The starting design is a 91-residue minibinder that lays its first helix against an M23 family metallopeptidase from Staphylococcus.

Target: MLTAIAYLTKQGWKISSDPRKYNGYPNNYGYRNYQENGVNYDSFCNGYHRAFDLYSNATNDIPAVTSGTVVTSETHGNFGGTVEIRDANGNDWIYGHLQRDSLRFSKGDKVNQGDIVGLQGSSNYYDNPMNAHLHLQLRPKGTDLNDEKA

Starting binder: DADDRAAAVADAQLALEQHRNREITVELPSGERAVVRPHNIAGVVEVVDTSDPNRVVARAPLRFPGGITVTVELTVTAEDDADTLSLRVLN

In silico complex, binder last:
Amino acid sequence: MLTAIAYLTKQGWKISSDPRKYNGYPNNYGYRNYQENGVNYDSFCNGYHRAFDLYSNATNDIPAVTSGTVVTSETHGNFGGTVEIRDANGNDWIYGHLQRDSLRFSKGDKVNQGDIVGLQGSSNYYDNPMNAHLHLQLRPKGTDLNDEKA
Amino acid sequence: DADDRAAAVADAQLALEQHRNREITVELPSGERAVVRPHNIAGVVEVVDTSDPNRVVARAPLRFPGGITVTVELTVTAEDDADTLSLRVLN
Repeated sequence: MLTAIAYLTKQGWKISSDPRKYNGYPNNYGYRNYQENGVNYDSFCNGYHRAFDLYSNATNDIPAVTSGTVVTSETHGNFGGTVEIRDANGNDWIYGHLQRDSLRFSKGDKVNQGDIVGLQGSSNYYDNPMNAHLHLQLRPKGTDLNDEKA
Repeated sequence: DADDRAAAVADAQLALEQHRNREITVELPSGERAVVRPHNIAGVVEVVDTSDPNRVVARAPLRFPGGITVTVELTVTAEDDADTLSLRVLN
């Protein structure tokens, strides 16, 4: 069974709650259609946030939560500074909103769990205001990429 | 504690995401058999049990063409080299 989120929280990362729901809501995964100050933060994916947001106040270093092969290491749409790692099962792990100048690996590189792939940031397509955090998304094998834009 | 539970819920949701595109044959309340994918889920997946580190149970609405929605229970069970996904219609 997966332990990717527990791997980060054991290192002191915190899970961001749903900004529309407080107290007792453990994360912000799912349909949000979140707007603030005239900006819709989920418009690129039809109101869906298919990721878990995590943040650290202690470090900006983003460790890979799985081993795999880098399939993307560049600015990528509303994910902003992006590293994508394909695991042994063919699923892609997306690390989003990284500082654009911090991406450590190149496409085709092998990565071990714990390797630093980049730095926690707030980058996105229009650079709309957001608190620095990690956007961590699992894109399973067989996903229609036209349905899962950032 | 609360932090451990939140991480377990999130990891359970990720385990379900791994299976989102798999096809599963189910028996509808009508007795008809249908092939579904978990990504046809119309709403938020609700994780209901993570007490076993090798097993996740969740509930979700599953929407079919024609506006029919049923509630399903999804179970992901970890084995040594593979997870299994099973689905049970609740109503």

Binder A7, A10 and L14 cover a nonpolar patch that includes target I5, F52 and W93. Binder D11 hydrogen-bonds to the backbone of target residues 4 to 6, while binder Q13 and E17 hydrogen-bond to target N27 and Y29, respectively. All structures and outcomes here are computed, and none has been confirmed by experiment.

Each variant makes replacements in the template, the best binder so far, and is compared with it.

Q: What does A42G/D83L do, when neither loop residue A42 nor strand residue D83 steadily touches the target?

A: The variant is predicted to bind much more weakly. L83 reaches target T3, and binder E17 gains a salt bridge with target R50, so the contacts do not explain the loss. Glycine may loosen the loop, but neither replacement is isolated.

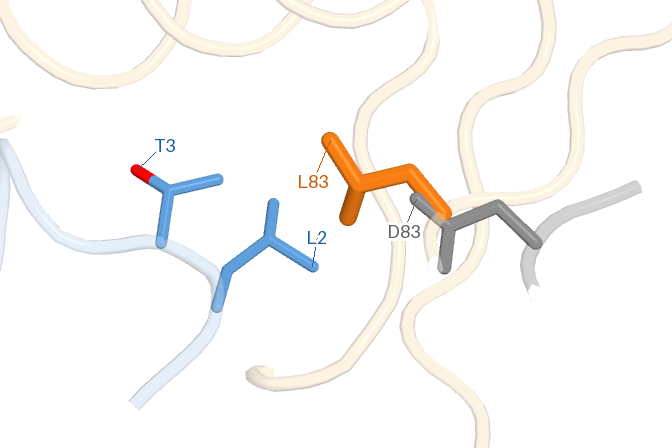
D83L near target L2 and T3, with the old binder overlaid on the new pose, the old side chain gray, the new orange and target residues blue. Each close-up shows one of several predicted models, with close polar atoms joined by dashes; the text counts only contacts that most of the models share.

Q: Helix residue A10 sits against target I5 and F52. What follows from A10R?

A: Predicted binding is far weaker, and no reliable pose emerges. A long, charged side chain probably cannot fit this snug nonpolar site.

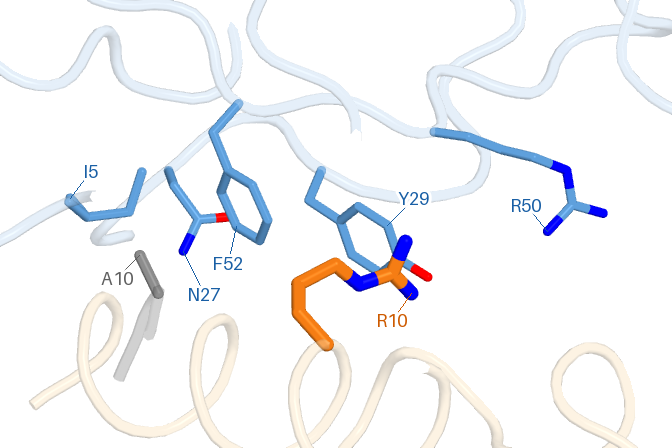
A10R, overlaid on the template's pose, with target I5, N27, Y29, R50 and F52.

Q: Helix residue E17 rests on target Y29 and hydrogen-bonds to it. How does E17Q fare?

A: Predicted binding is about the same, so E17 stays. Glutamine keeps the hydrogen bond, suggesting that a neutral polar group of equal reach suffices in this template.

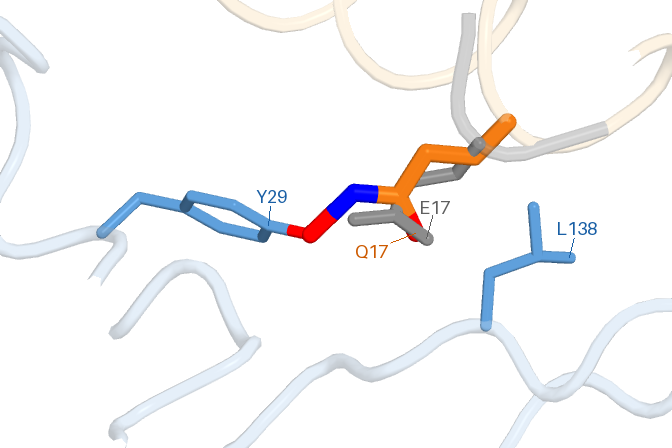
E17Q with target Y29 and L138.

Q: What about E17L/V76K, which changes that partner of target Y29 and a strand residue with no steady contact?

A: The variant is predicted to bind far more weakly, and its placement is uncertain. Leucine cannot make the hydrogen bond, though lysine could also disturb the strand.

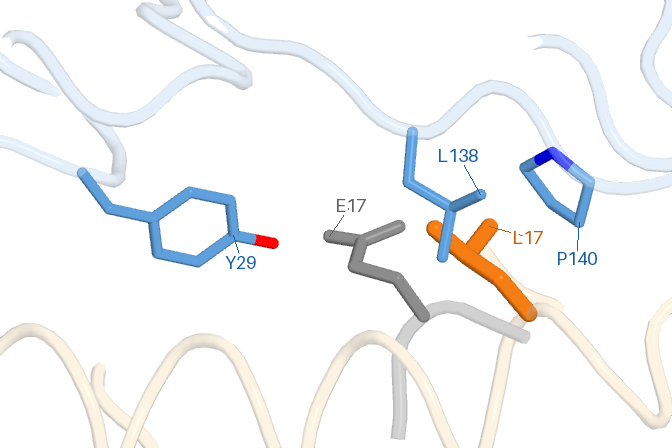
E17L, overlaid on the template's pose, with target Y29, L138 and P140.

Q: Strand residue D83 has no lasting target contact. What does D83M bring?

A: It is predicted to bind more tightly and becomes the template. M83 lies against target T3, A4 and W93, and its backbone hydrogen-bonds to target N89. Binder E17 also pairs with target R50. Flexible, nonpolar methionine seems to extend the interface where aspartate could not.

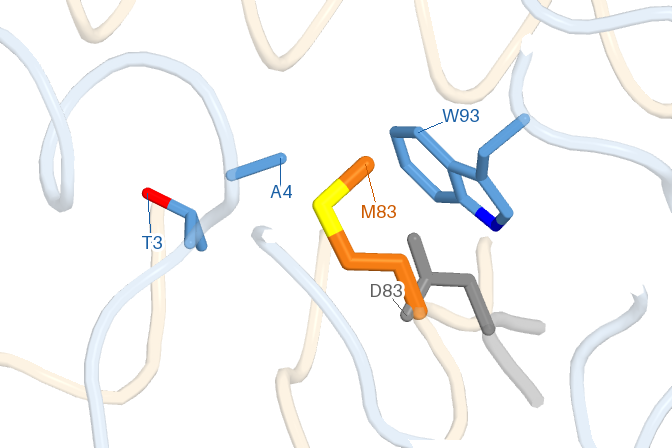
D83M with target T3, A4 and W93, the old binder overlaid on the new pose.

Q: Helix residue R5 has no steady contact, and loop residue N54 touches target M1. What happens with R5E/N54R?

A: Predicted binding weakens sharply, leaving no dependable pose to explain why. Either change in charge could be responsible.

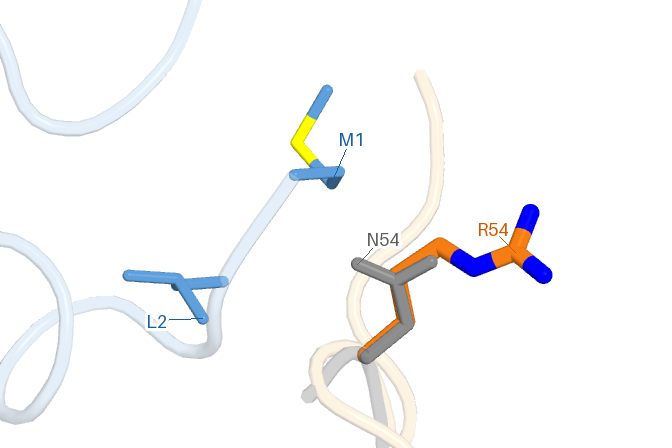
N54R, overlaid on the template's pose, with target M1 and L2.

Q: Strand residue V56 only grazes target T3. What is the effect of V56P?

A: Predicted binding is essentially unchanged, and V56 stays. Proline settles against target T3, perhaps offsetting the contacts that binder N54 and D80 lose with target M1.

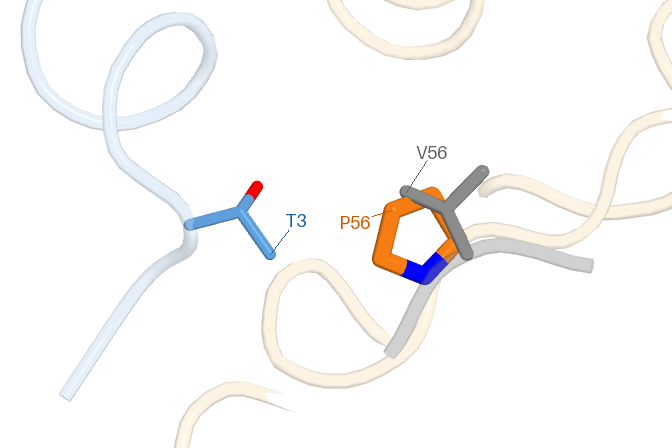
V56P with target T3.

Q: E17 engages target Y29 and R50, while loop residue N21 hydrogen-bonds to target T143. How does E17A/N21G compare?

A: It is predicted to bind much more weakly. A17 merely brushes target Y29 and P140, and G21 has no steady partner. The missing polar bonds are the likely cause, with each position's share unknown.

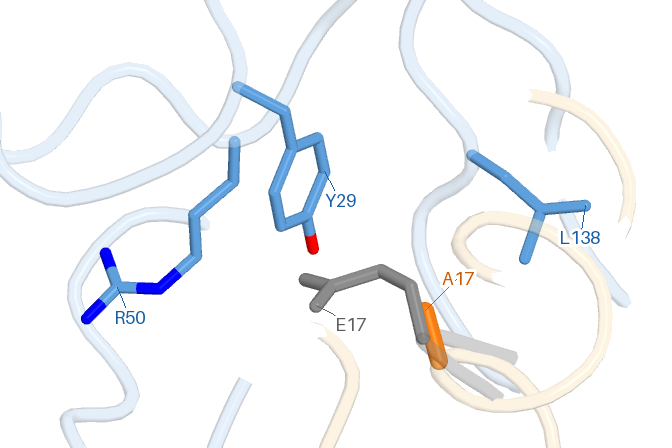
E17A with target Y29, R50 and L138.

Q: Loop residue H39 makes no regular contact. What comes of H39E?

A: Predicted binding holds about level, and H39 is kept. E39 just reaches target Y29. Binder E17 loses its salt bridge with target R50, so that bond may not be essential by itself.

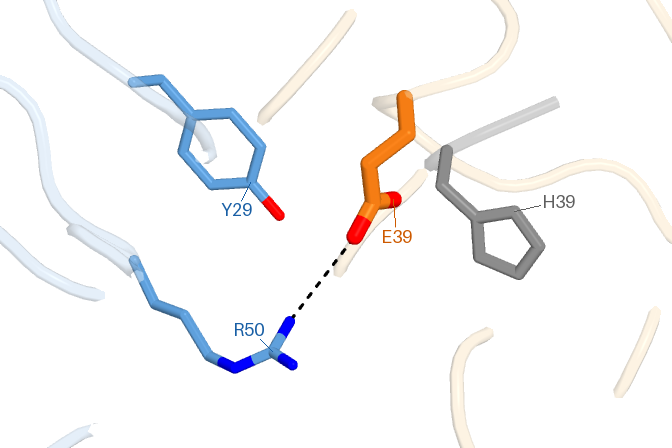
H39E with target Y29 and R50.

Q: Helix residue Q18 hydrogen-bonds to target N91 and touches target L138, while N54 meets target M1. What does Q18E/N54R do?

A: This variant is predicted to bind more tightly, and both replacements enter the template. E18 keeps only the L138 contact, and R54 skims target M1 and T3. Binder V76 now meets target T3, and binder A82 meets target D87 and A88. The strands may seat better, but neither replacement can take the credit alone. Since R54 is tolerated here, R5E becomes the likelier cause of the earlier loss.

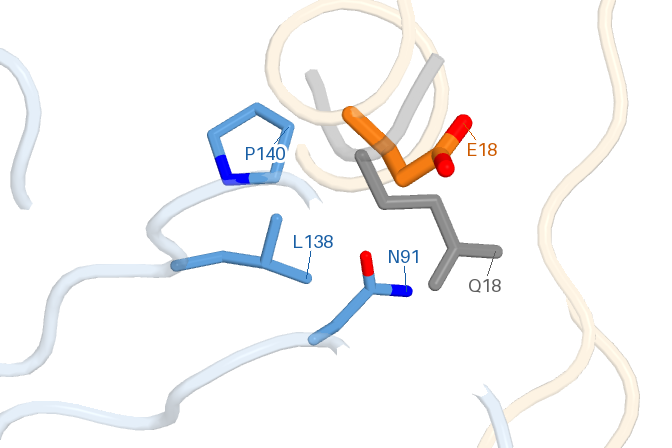
Q18E with target N91, L138 and P140.

Q: Strand residue L85 lightly touches target N91 and L138. How does L85P fare?

A: Much weaker binding is predicted. P85 has no steady contact, and binder V76 and A82 slip off target T3 and A88. Proline lacks a backbone NH and probably distorts the strand carrying M83.

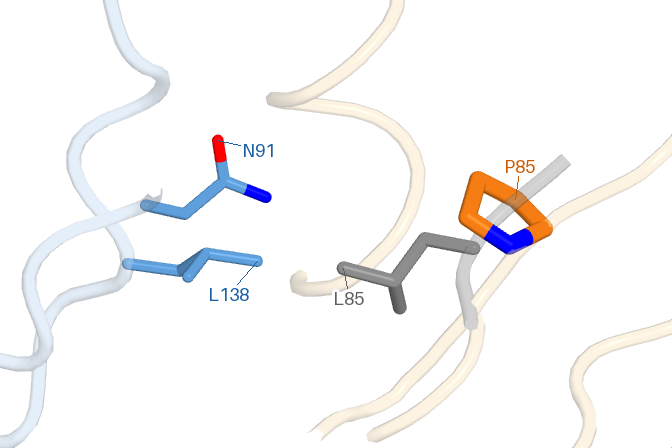
L85P with target N91 and L138.

Q: Loop residue R20 lies against target R50 and P140 and forms a salt bridge with target E148, while R54 skims target M1 and T3. What follows from R20Y/R54A?

A: The variant is predicted to bind more weakly. A54 touches much as R54 did, but Y20 retains only a glancing contact with target R50. That points to position 20, without isolating it.

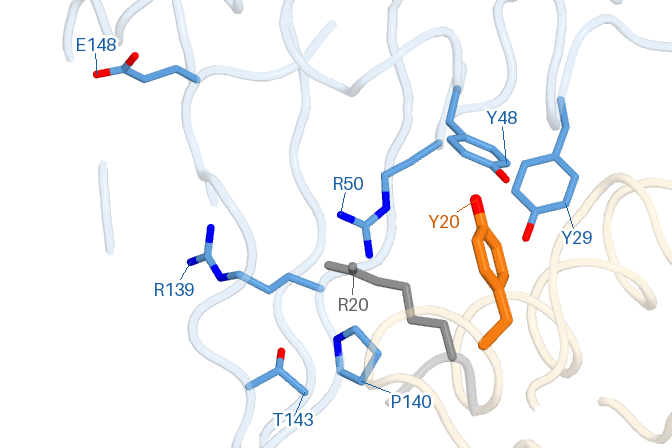
R20Y with target residues including R50, P140 and E148.

Q: H39 now grazes target Y48, and M83 covers target T3, A4 and W93. What does H39E/M83L do?

A: Predicted binding is far weaker. E39 makes only faint contacts, while L83 keeps target T3 and W93 but loses A4 and the backbone bond to N89. H39E was neutral in an earlier template, so suspicion falls on branched leucine fitting less well than methionine.

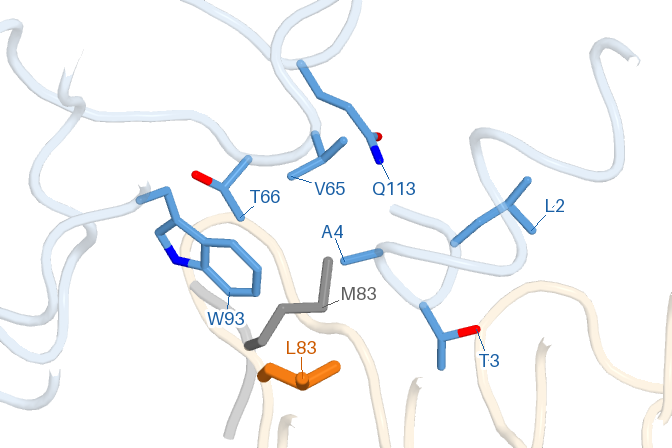
M83L with target residues including T3, A4 and W93.

Q: Helix residue D4 forms a salt bridge with target K10, and E17 bonds to target Y29 and R50. What about D4N/E17L?

A: The variant is predicted to bind much more weakly, with no trustworthy pose. Both replacements remove a charge that faced a positive partner, so either or both may matter.

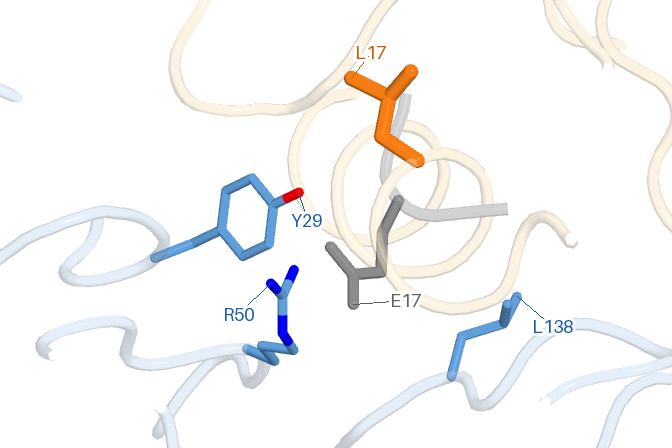
E17L, overlaid on the template's pose, with target Y29, R50 and L138.

Q: What happens when E17D shortens the side chain that spans target Y29 and R50?

A: Predicted binding drops steeply. D17 still hydrogen-bonds to target Y29 but no longer reaches R50. With the charge unchanged, length appears to matter.

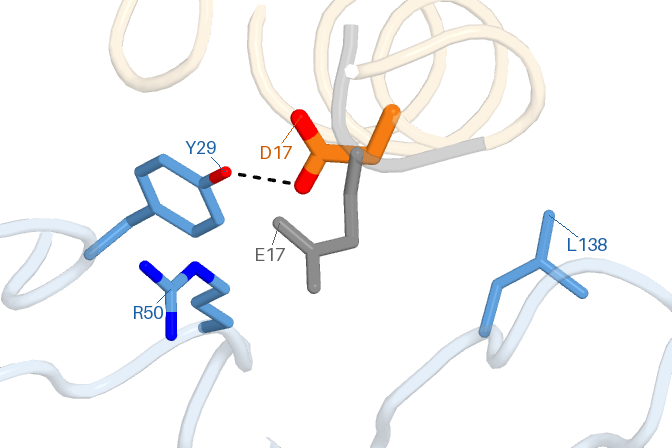
E17D with target Y29, R50 and L138.

Q: How does E17N, a short amide in place of that same glutamate, compare?

A: It is predicted to bind far more weakly. N17 touches target Y29 without a hydrogen bond and misses R50. Given that the longer glutamine was tolerated in the starting design, reach again seems important.

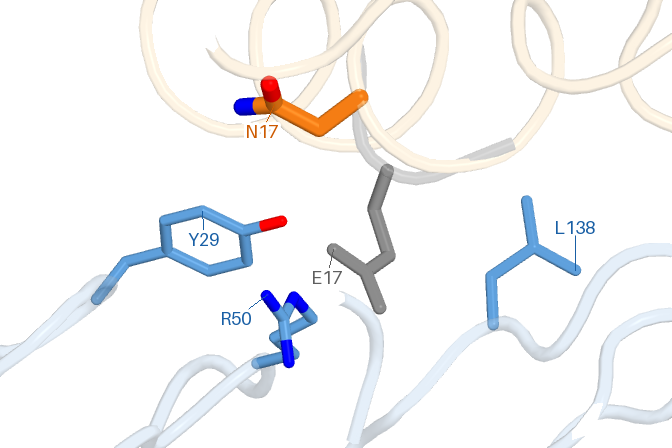
E17N with target Y29, R50 and L138.

Q: R20 contacts target R50, P140 and E148, and strand residue A78 nestles against target M1, L2 and T3. What does R20K/A78E do?

A: Much weaker binding is predicted. K20 keeps only target P140, and E78 only target M1. Lysine may be a poor substitute for arginine's broad tip, and glutamate may crowd the target's N-terminus, but their effects cannot be separated.

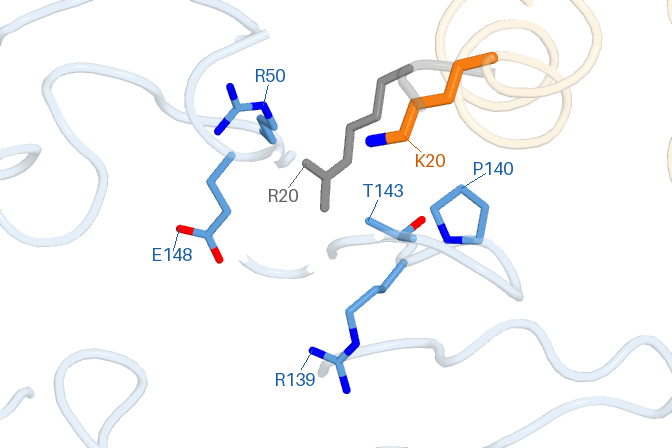
R20K with target R50, R139, P140, T143 and E148.

The best design overall carries Q18E/N54R/D83M. It has a confidently modelled interface and is predicted to bind much more tightly than the start.

Final binder: DADDRAAAVADAQLALEEHRNREITVELPSGERAVVRPHNIAGVVEVVDTSDPRRVVARAPLRFPGGITVTVELTVTAEDDAMTLSLRVLN

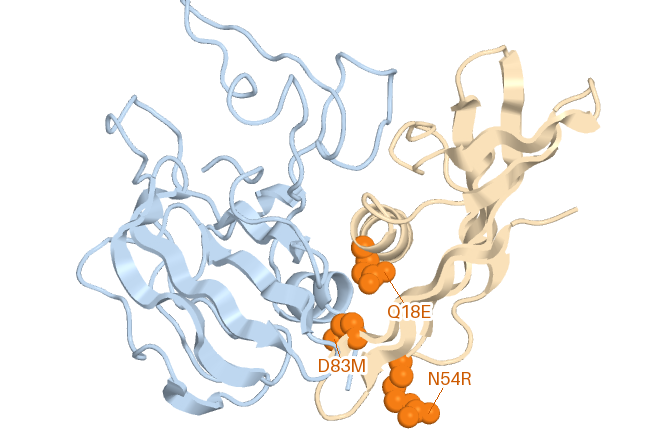
The final complex, with the target pale blue, the binder pale orange and the side chains that differ from the start as orange spheres.

The predictions favor a binder whose helix covers target I5, F52 and W93 with nonpolar residues: small A10, alongside A7 and L14. Binder D11 bonds to the target's N-terminal backbone, and binder D3 and D4 pair with target K14 and K10, though none of these acids was varied alone. Position 17 appears to need a long polar side chain for target Y29 and R50, with glutamate the best-supported choice. Arginine seems to suit position 20, facing target P140 and E148.

On the strands, the predictions favor methionine at 83 against target T3, A4 and W93, and probably a small residue at 78. E18 and R54 are supported only as a pair. Avoid arginine at 10, shorter side chains at 17 and proline at 85. Leucine at 17 or 83 is also suspect, although each appeared only alongside another replacement.